Designing a nanobody against an HPt domain-containing protein from Planctomycetota

Target sequence: MNAKSDMSKLSSEQRQRFASAIERVGDDEDILIVLAEMASEDAPVLMKKLEGEISNGFFDAAAQTAHALKGLLSTFETGEPVEGLQSLIDSARQGDEKETTQLFNSLKPELLNLVDLVSQLP

Starting nanobody, numbered sequentially along the chain: DVQLVESGGGLVQAGGSLRLSCAASGFTFFTLMMYWGRQAPGKGREWVSDIEWLTGETYYASSVKGRFTISRDNAKNTLYLQMNNLKPEDTALYYCVKQELTRGRGVFDVWGQGTQVTVSS

Predicted starting complex, target first:
């Protein structure tokens, strides 16, 4: 029996998946859990806002919303799909409608999966 | 109760430099990012530069890249914008924005009043 696993609120799989995130918050799992609760409430709202802004051609607003989403999710993941949000932000700020739309469509499923994983934290 | 106060604006000749400050005060739980925007007379707002608070990554509009530098002092809770080689088209009201995450309020923006920068030829 693993004593560390018995005292942790996170599963072995969760600790492994979010090991870097735990390190970034100073090895404080309770801080990560609080941030996860807040992100699980806000990330879906930002995702819907971002999708609407891209669909309506409001690319400056989309860049701002995507950056907020990136900041929120960077606590949990600094690689893909969060890294890809920077490409989306840059494209939106250049007013590149085609590239921004393509990037969002490719990132959306991966972002939703990450948000789901984050929302499963206790 | 987060407040932002910009300073450092003024009148400067083309080619000159200014350093803007944005002092943040009040309690915050988690800052997602801060950024500088500007608004020239009779024009819409334009994003200038931002910094991600957790990672420290910085980004710039193409019109200012290589001339402006965003930075922060976490101990003073202050955001800076160093503006070099200023041009008349940089004339604008410069404002800072702090994007916060708080329990119960979600993600929201706090805006400063702005500081005027005027670049004469």
């Amino acid at each position: 029996m693993n004593a560390k696993s018995d005292m942790s609120k996170l599963s072995s799989e969760q600790r492994q998946r979010f090991a870097s995130a735990i390190e970034r918050v100073g090895d404080d799992e309770d801080i990560l859990i609080v941030l996860a609760e807040m992100a699980s409430e806000d990330a879906p709202v930002l995702m819907k806002k971002l999708e609407g802004e891209i669909s309506n051609g409001f690319f400056d607003a989309a860049a701002q919303t995507a950056h907020a989403l990136k900041g929120l999710l960077s606590t949990f993941e600094t690689g893909e799909p969060v890294e890809g949000l920077q490409s989306l932000i840059d494209s939106a700020r250049q007013g590149d409608e085609k590239e921004t739309t393509q990037l969002f469509n490719s990132l959306k499923p991966e972002l939703l999966n990450l948000v789901d994983l984050v929302s499963q934290l206790p | 109760d987060v407040q932002l106060v910009e300073s450092g604006g003024g009148l400067v000749q083309a080619g000159g430099s200014l350093r803007l400050s944005c002092a943040a005060s009040g309690f915050t739980f988690f800052t997602l990012m801060m950024y500088w925007g500007r608004q020239a007379p009779g024009k819409g707002r334009e994003w200038v530069s931002d910094i991600e608070w957790l990672t420290g990554e910085t980004y710039y509009a193409s019109s200012v890249k290589g001339r402006f530098t965003i930075s922060r002092d976490n101990a003073k809770n202050t955001l800076y914008l160093q503006m070099n080689n200023l041009k008349p088209e940089d004339t604008a009201l410069y404002y800072c924005v702090k994007q916060e995450l708080t329990r119960g309020r979600g993600v929201f923006d706090v805006w400063g009043q702005g500081t005027q920068v005027t670049v004469s030829s």

All structures and outcomes here are computed predictions, and none has been confirmed by experiment.

1. The first mutant is Phe29Val/Thr102Asp/Asp109Ser. In the starting binder, our first parent, Phe29 in CDR1 rests against target Met38, while Thr102 and Asp109 in CDR3 graze target Met38 and Gln64, respectively. The changes are predicted to be tolerated, but bring no gain and are not kept. Val29 and Ser109 have no stable partners, suggesting that the lost contacts matter little.

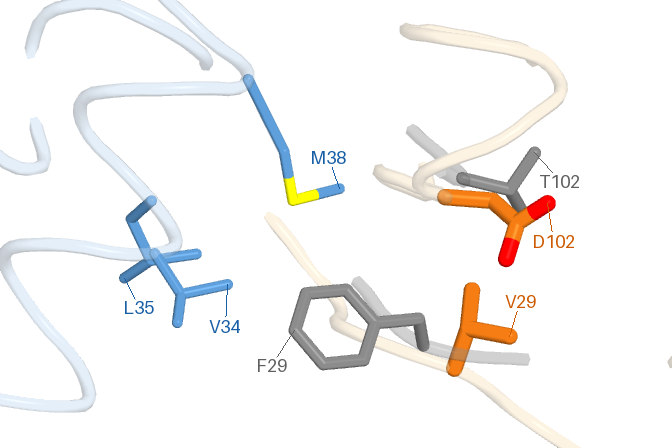
Phe29Val and Thr102Asp near target Val34, Leu35 and Met38, with old side chains gray, new ones orange and target residues blue. Dashes in these pictures mark polar contacts in a single prediction; a bond that most other predictions lack is treated as absent in the text.

2. Phe29Leu/Tyr35Asn/Leu101Tyr again replaces Phe29, along with Tyr35, which meets target Gln64, and Leu101, which reaches from CDR3 to target Met38, Asp42 and Leu72. This combination is predicted to be damaging. Leu29 disengages, Asn35 only brushes target His67, and Tyr101 retains just target Met38. Any of these losses could be responsible.

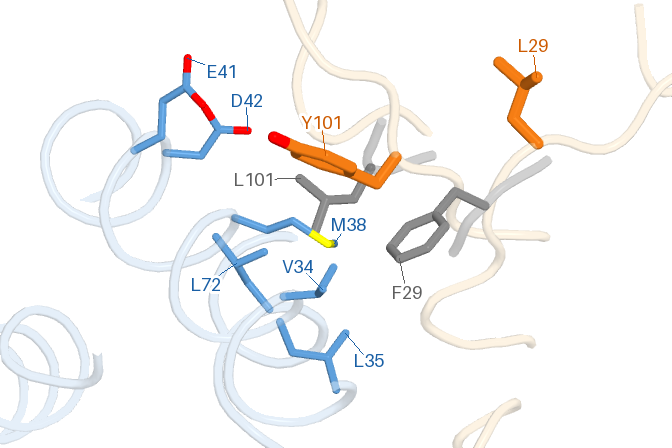
Leu101Tyr and Phe29Leu with target residues including Met38, Asp42 and Leu72.

3. Leu101Tyr alone isolates the position facing target Met38, Asp42 and Leu72. It is predicted to be strongly damaging. The binder cannot be placed reliably, perhaps because the ring is too bulky for the site. Why the preceding triple mutant suffers less is unclear.

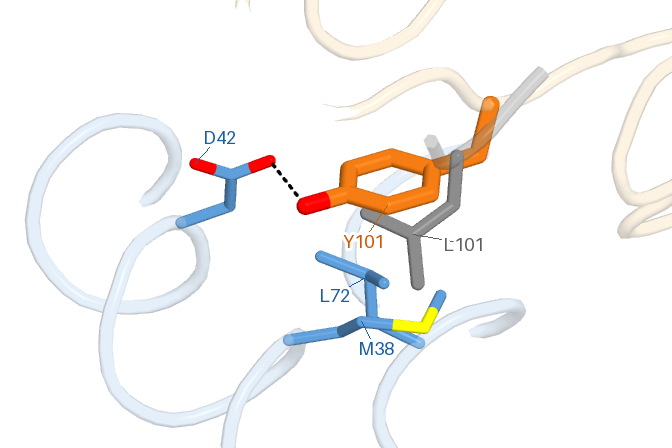
Leu101Tyr beside target Met38, Asp42 and Leu72.

4. Tyr59Lys replaces a CDR2 residue that lies against target His67 and Gln86 and hydrogen-bonds to target Lys70 and Gln86. The predicted effect is damaging. Lys59 finds no lasting partner, and binder Asp50 loses its hold on target His67. A flexible, charged chain probably cannot replace the ring's flat packing surface.

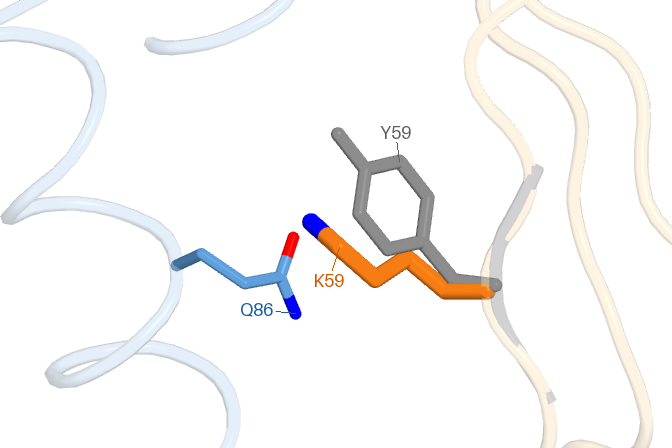
Tyr59Lys near target Gln86, with the old binder overlaid on the new pose.

5. Met33Ser/Val107Leu alters a CDR1 methionine resting on target His67 and a CDR3 valine that skims target Asp42 and Leu46. The pair is predicted to be damaging, and no dependable pose emerges. Lost packing at 33 and crowding at 107 are both possible causes.

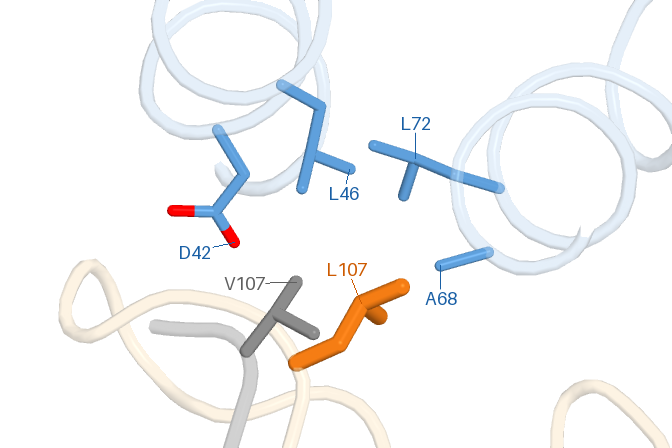
Val107Leu among target Asp42, Leu46, Ala68 and Leu72.

6. Next comes Tyr35Ala/Asp50Ser/Leu54Phe. The parent's Tyr35 touches target Gln64 and its Leu54 touches target Thr75, while its Asp50 hydrogen-bonds to target His67 and forms a salt bridge with target Arg93. The mutant is predicted to be severely damaging. Its placement is uncertain, so the contacts cannot show which change is responsible.

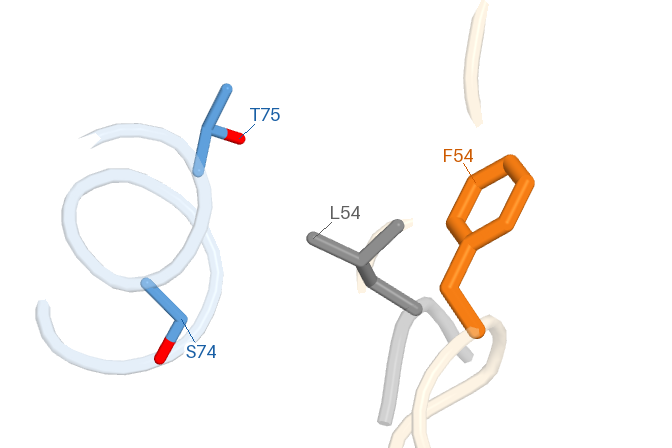
Leu54Phe near target Ser74 and Thr75, with the mutant overlaid on the parent's pose.

7. Thr55Ser/Gln99Met changes a CDR2 threonine with no stable contact and a CDR3 glutamine lying against target Ala68. Predicted to be strongly advantageous, this mutant becomes the parent. Met99 covers target His67 as well as Ala68, Ser55 grazes target Arg24 and Thr78, and binder Phe29 and Phe30 gain hydrophobic contacts. Nonpolar methionine plausibly suits this helix face better than an amide, though the two changes are not separated here.

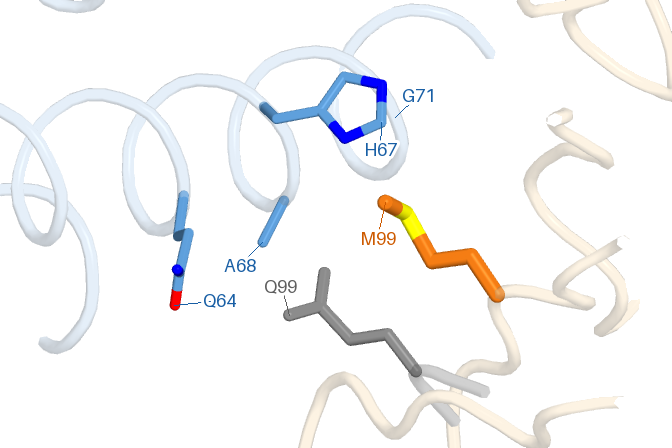
Gln99Met with target Gln64, His67, Ala68 and Gly71.

8. Leu54Tyr/Arg103Ser/Val107Glu alters three contacts: Leu54 meets target Arg24 and Thr75, Arg103 pairs with target Glu37 and leans on target Met38, and Val107 now sits on target Ala68. The set is predicted to be highly damaging. Tyr54 reaches more of the target and Ser103 makes a backbone hydrogen bond to target Asp42, but the salt bridge disappears and Glu107 disengages. The added contacts apparently cannot offset those losses.

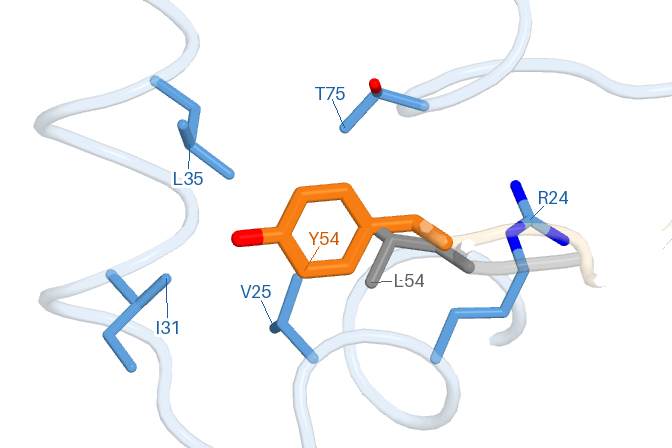
Leu54Tyr among target Arg24, Val25, Ile31, Leu35 and Thr75.

9. Gly104Ser adds a side chain at a CDR3 position with no persistent target contact. The change is predicted to be advantageous and is carried forward. Ser104 has no partner either, and some packing elsewhere is lost, so contacts do not explain the gain. Serine may restrict the loop's flexibility.

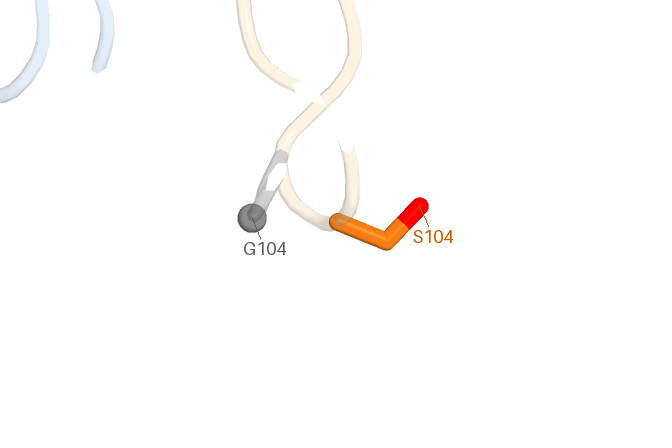
Gly104Ser, with no target residue near enough to draw.

10. Ser55Thr/Met99Gln/Val107Leu reverses two earlier changes and enlarges Val107. In the parent, Ser55 skims target Arg24 and Thr78, Met99 covers target His67 and Ala68, and Val107 meets target Ala68 and Leu72. Together the changes are predicted to be very damaging. Thr55 settles on target Thr78, but Gln99 makes only glancing contacts and Leu107 keeps just the backbone hydrogen bond to target Asp42. Poorer packing around target Ala68 is a likely cause.

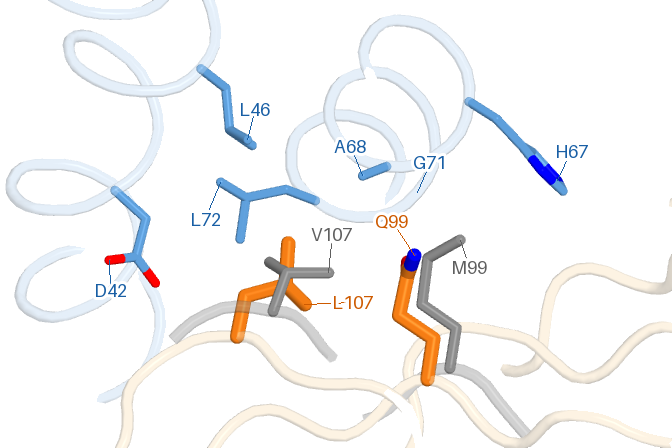
Val107Leu and Met99Gln with target residues including Asp42, His67, Ala68 and Leu72.

11. Gly106Leu replaces a CDR3 glycine that lightly touches target Asp42. It is predicted to be damaging, even though Leu106 gains packing against target Asp42 and Val45. The loop may need glycine's backbone freedom, or covering the aspartate with a nonpolar group may be costly.

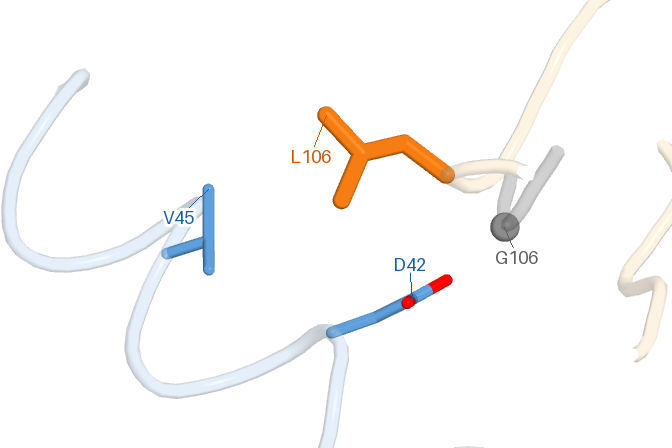
Gly106Leu beside target Asp42 and Val45.

12. Ser55Asp/Leu101Asp puts negative charges where the parent grazes target Arg24 and Thr78 and where it presses on target Met38 and Leu72. The predicted result is severely damaging, with no reliable pose. A carboxylate at the hydrophobic site of Leu101 is a plausible cause, although Asp55 may contribute.

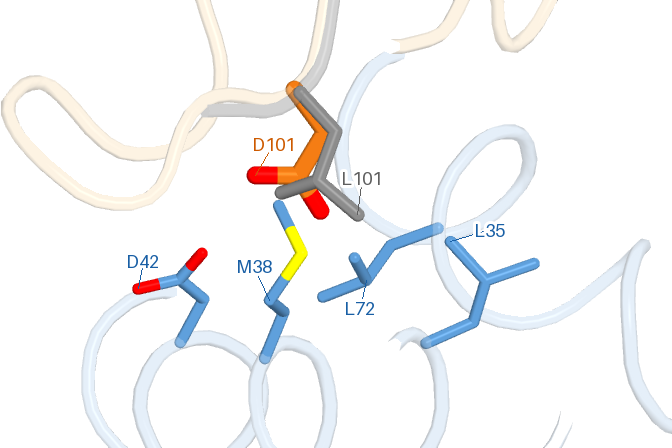
Leu101Asp with target Leu35, Met38, Asp42 and Leu72.

13. Met99Leu exchanges the chain covering target His67 and Ala68 for a branched one. This single change is predicted to be strongly damaging. Leu99 keeps only target Ala68, and binder Phe30 loses target Val34 and Met38. Hydrophobicity alone seems insufficient without methionine's reach and flexibility.

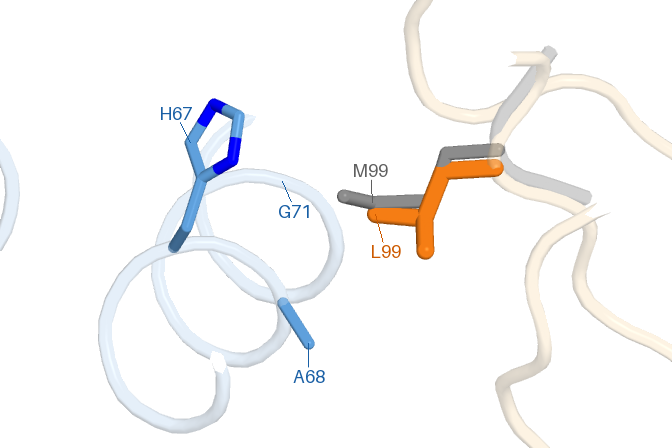
Met99Leu near target His67, Ala68 and Gly71.

14. Met99Asn puts a short amide at the same site over target His67 and Ala68. It too is predicted to be strongly damaging. Asn99 scarcely reaches target Ala68, and binder Phe30 loses the same contacts. With glutamine and leucine, this suggests that position 99 needs both length and nonpolar character.

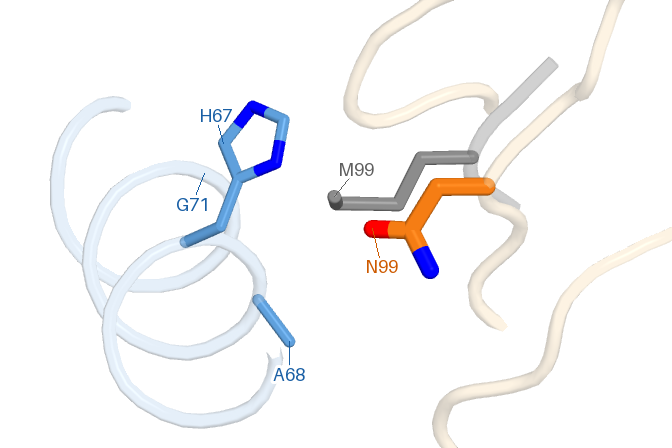
Met99Asn near target His67, Ala68 and Gly71.

15. Glu52Phe/Arg103Pro/Val107Gly replaces the residues that form salt bridges with target Lys70 and Glu37, plus the valine on target Ala68 and Leu72. The mutant is predicted to be highly damaging. Phe52 lies against target Lys70 and Gly71 and Pro103 against target Met38, but the binder shifts and its Met99 leaves target His67. Lost charge pairing and an altered CDR3 shape could both contribute.

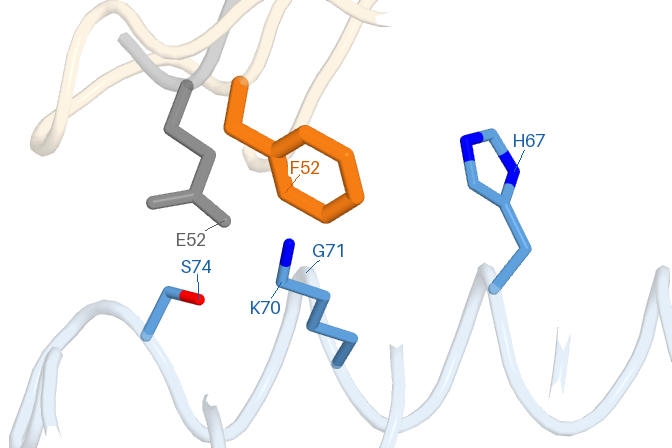
Glu52Phe among target His67, Lys70, Gly71 and Ser74.

16. In Trp53Phe/Glu57Lys/Thr102Ser, the outgoing Trp53 has no stable partner, Glu57 in CDR2 rests on target Thr78, and Thr102 brushes target Met38. The changes are predicted to be advantageous, and all are kept. Lys57 hydrogen-bonds to the backbone of target Thr78 and forms a salt bridge with target Glu83, while binder Asp50 takes over from binder Glu52 in pairing with target Lys70. Charge complementarity at 57 is an appealing explanation, but no mutant isolates it.

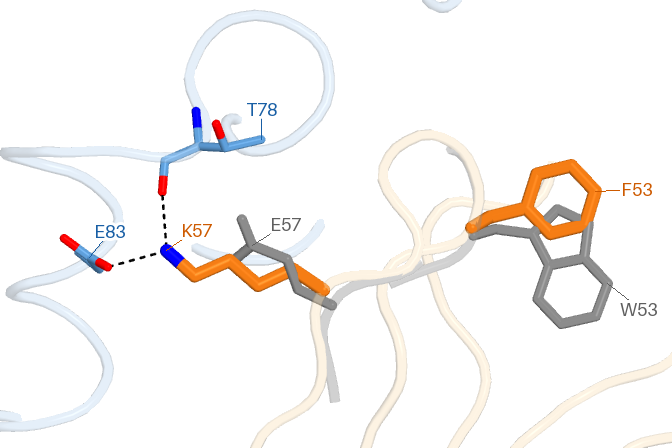
Glu57Lys and Trp53Phe with target Thr78 and Glu83.

17. Leu54Lys places a charge where leucine lies against target Arg24 and Thr75. The change is predicted to be damaging, so the parent stands. Lys54 keeps only target Arg24, and both lost packing and repulsion between positive charges may count against it.

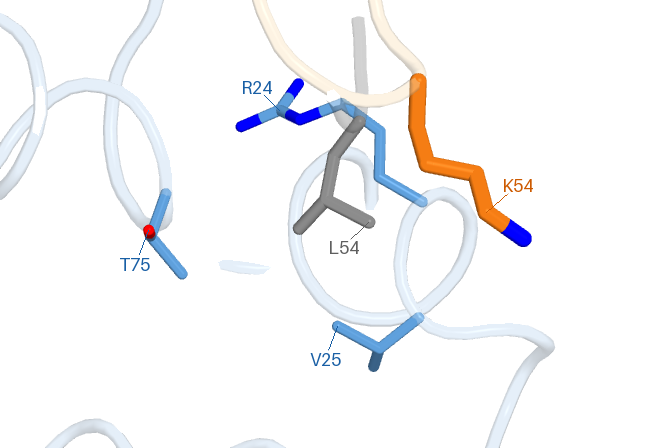
Leu54Lys beside target Arg24, Val25 and Thr75.

The best design is mutant 16, which carries Trp53Phe/Thr55Ser/Glu57Lys/Gln99Met/Thr102Ser/Gly104Ser. Together these changes are predicted to be strongly advantageous over the start, and the interface is modelled with confidence.

Final sequence: DVQLVESGGGLVQAGGSLRLSCAASGFTFFTLMMYWGRQAPGKGREWVSDIEFLSGKTYYASSVKGRFTISRDNAKNTLYLQMNNLKPEDTALYYCVKMELSRSRGVFDVWGQGTQVTVSS

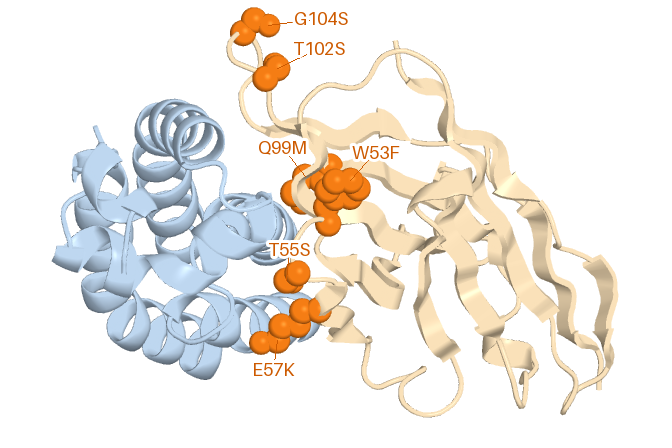
The final complex, with the target pale blue, the binder pale orange and side chains that differ from the start as orange spheres.

Against this target, the predictions favor closely fitted nonpolar side chains in CDR3. The clearest cases are a long, unbranched methionine at 99 over target His67 and Ala68, and leucine at 101 against target Met38 and Leu72. Valine at 107 adjoins this patch, though it is only ever changed in combination. In CDR2 they favor tyrosine at 59 against target Lys70 and Gln86, and leucine at 54 against target Arg24 and Thr75.

The favored design also matches charges, pairing binder Asp50, Lys57 and Arg103 with target Lys70, Glu83 and Glu37, respectively, although the evidence comes from combined changes. Within the CDR3 loop, serine is preferred at 104 and glycine at 106. The predictions argue against branched or polar residues at 99, an aromatic ring or probably an acid at 101, and lysine at 54 or 59.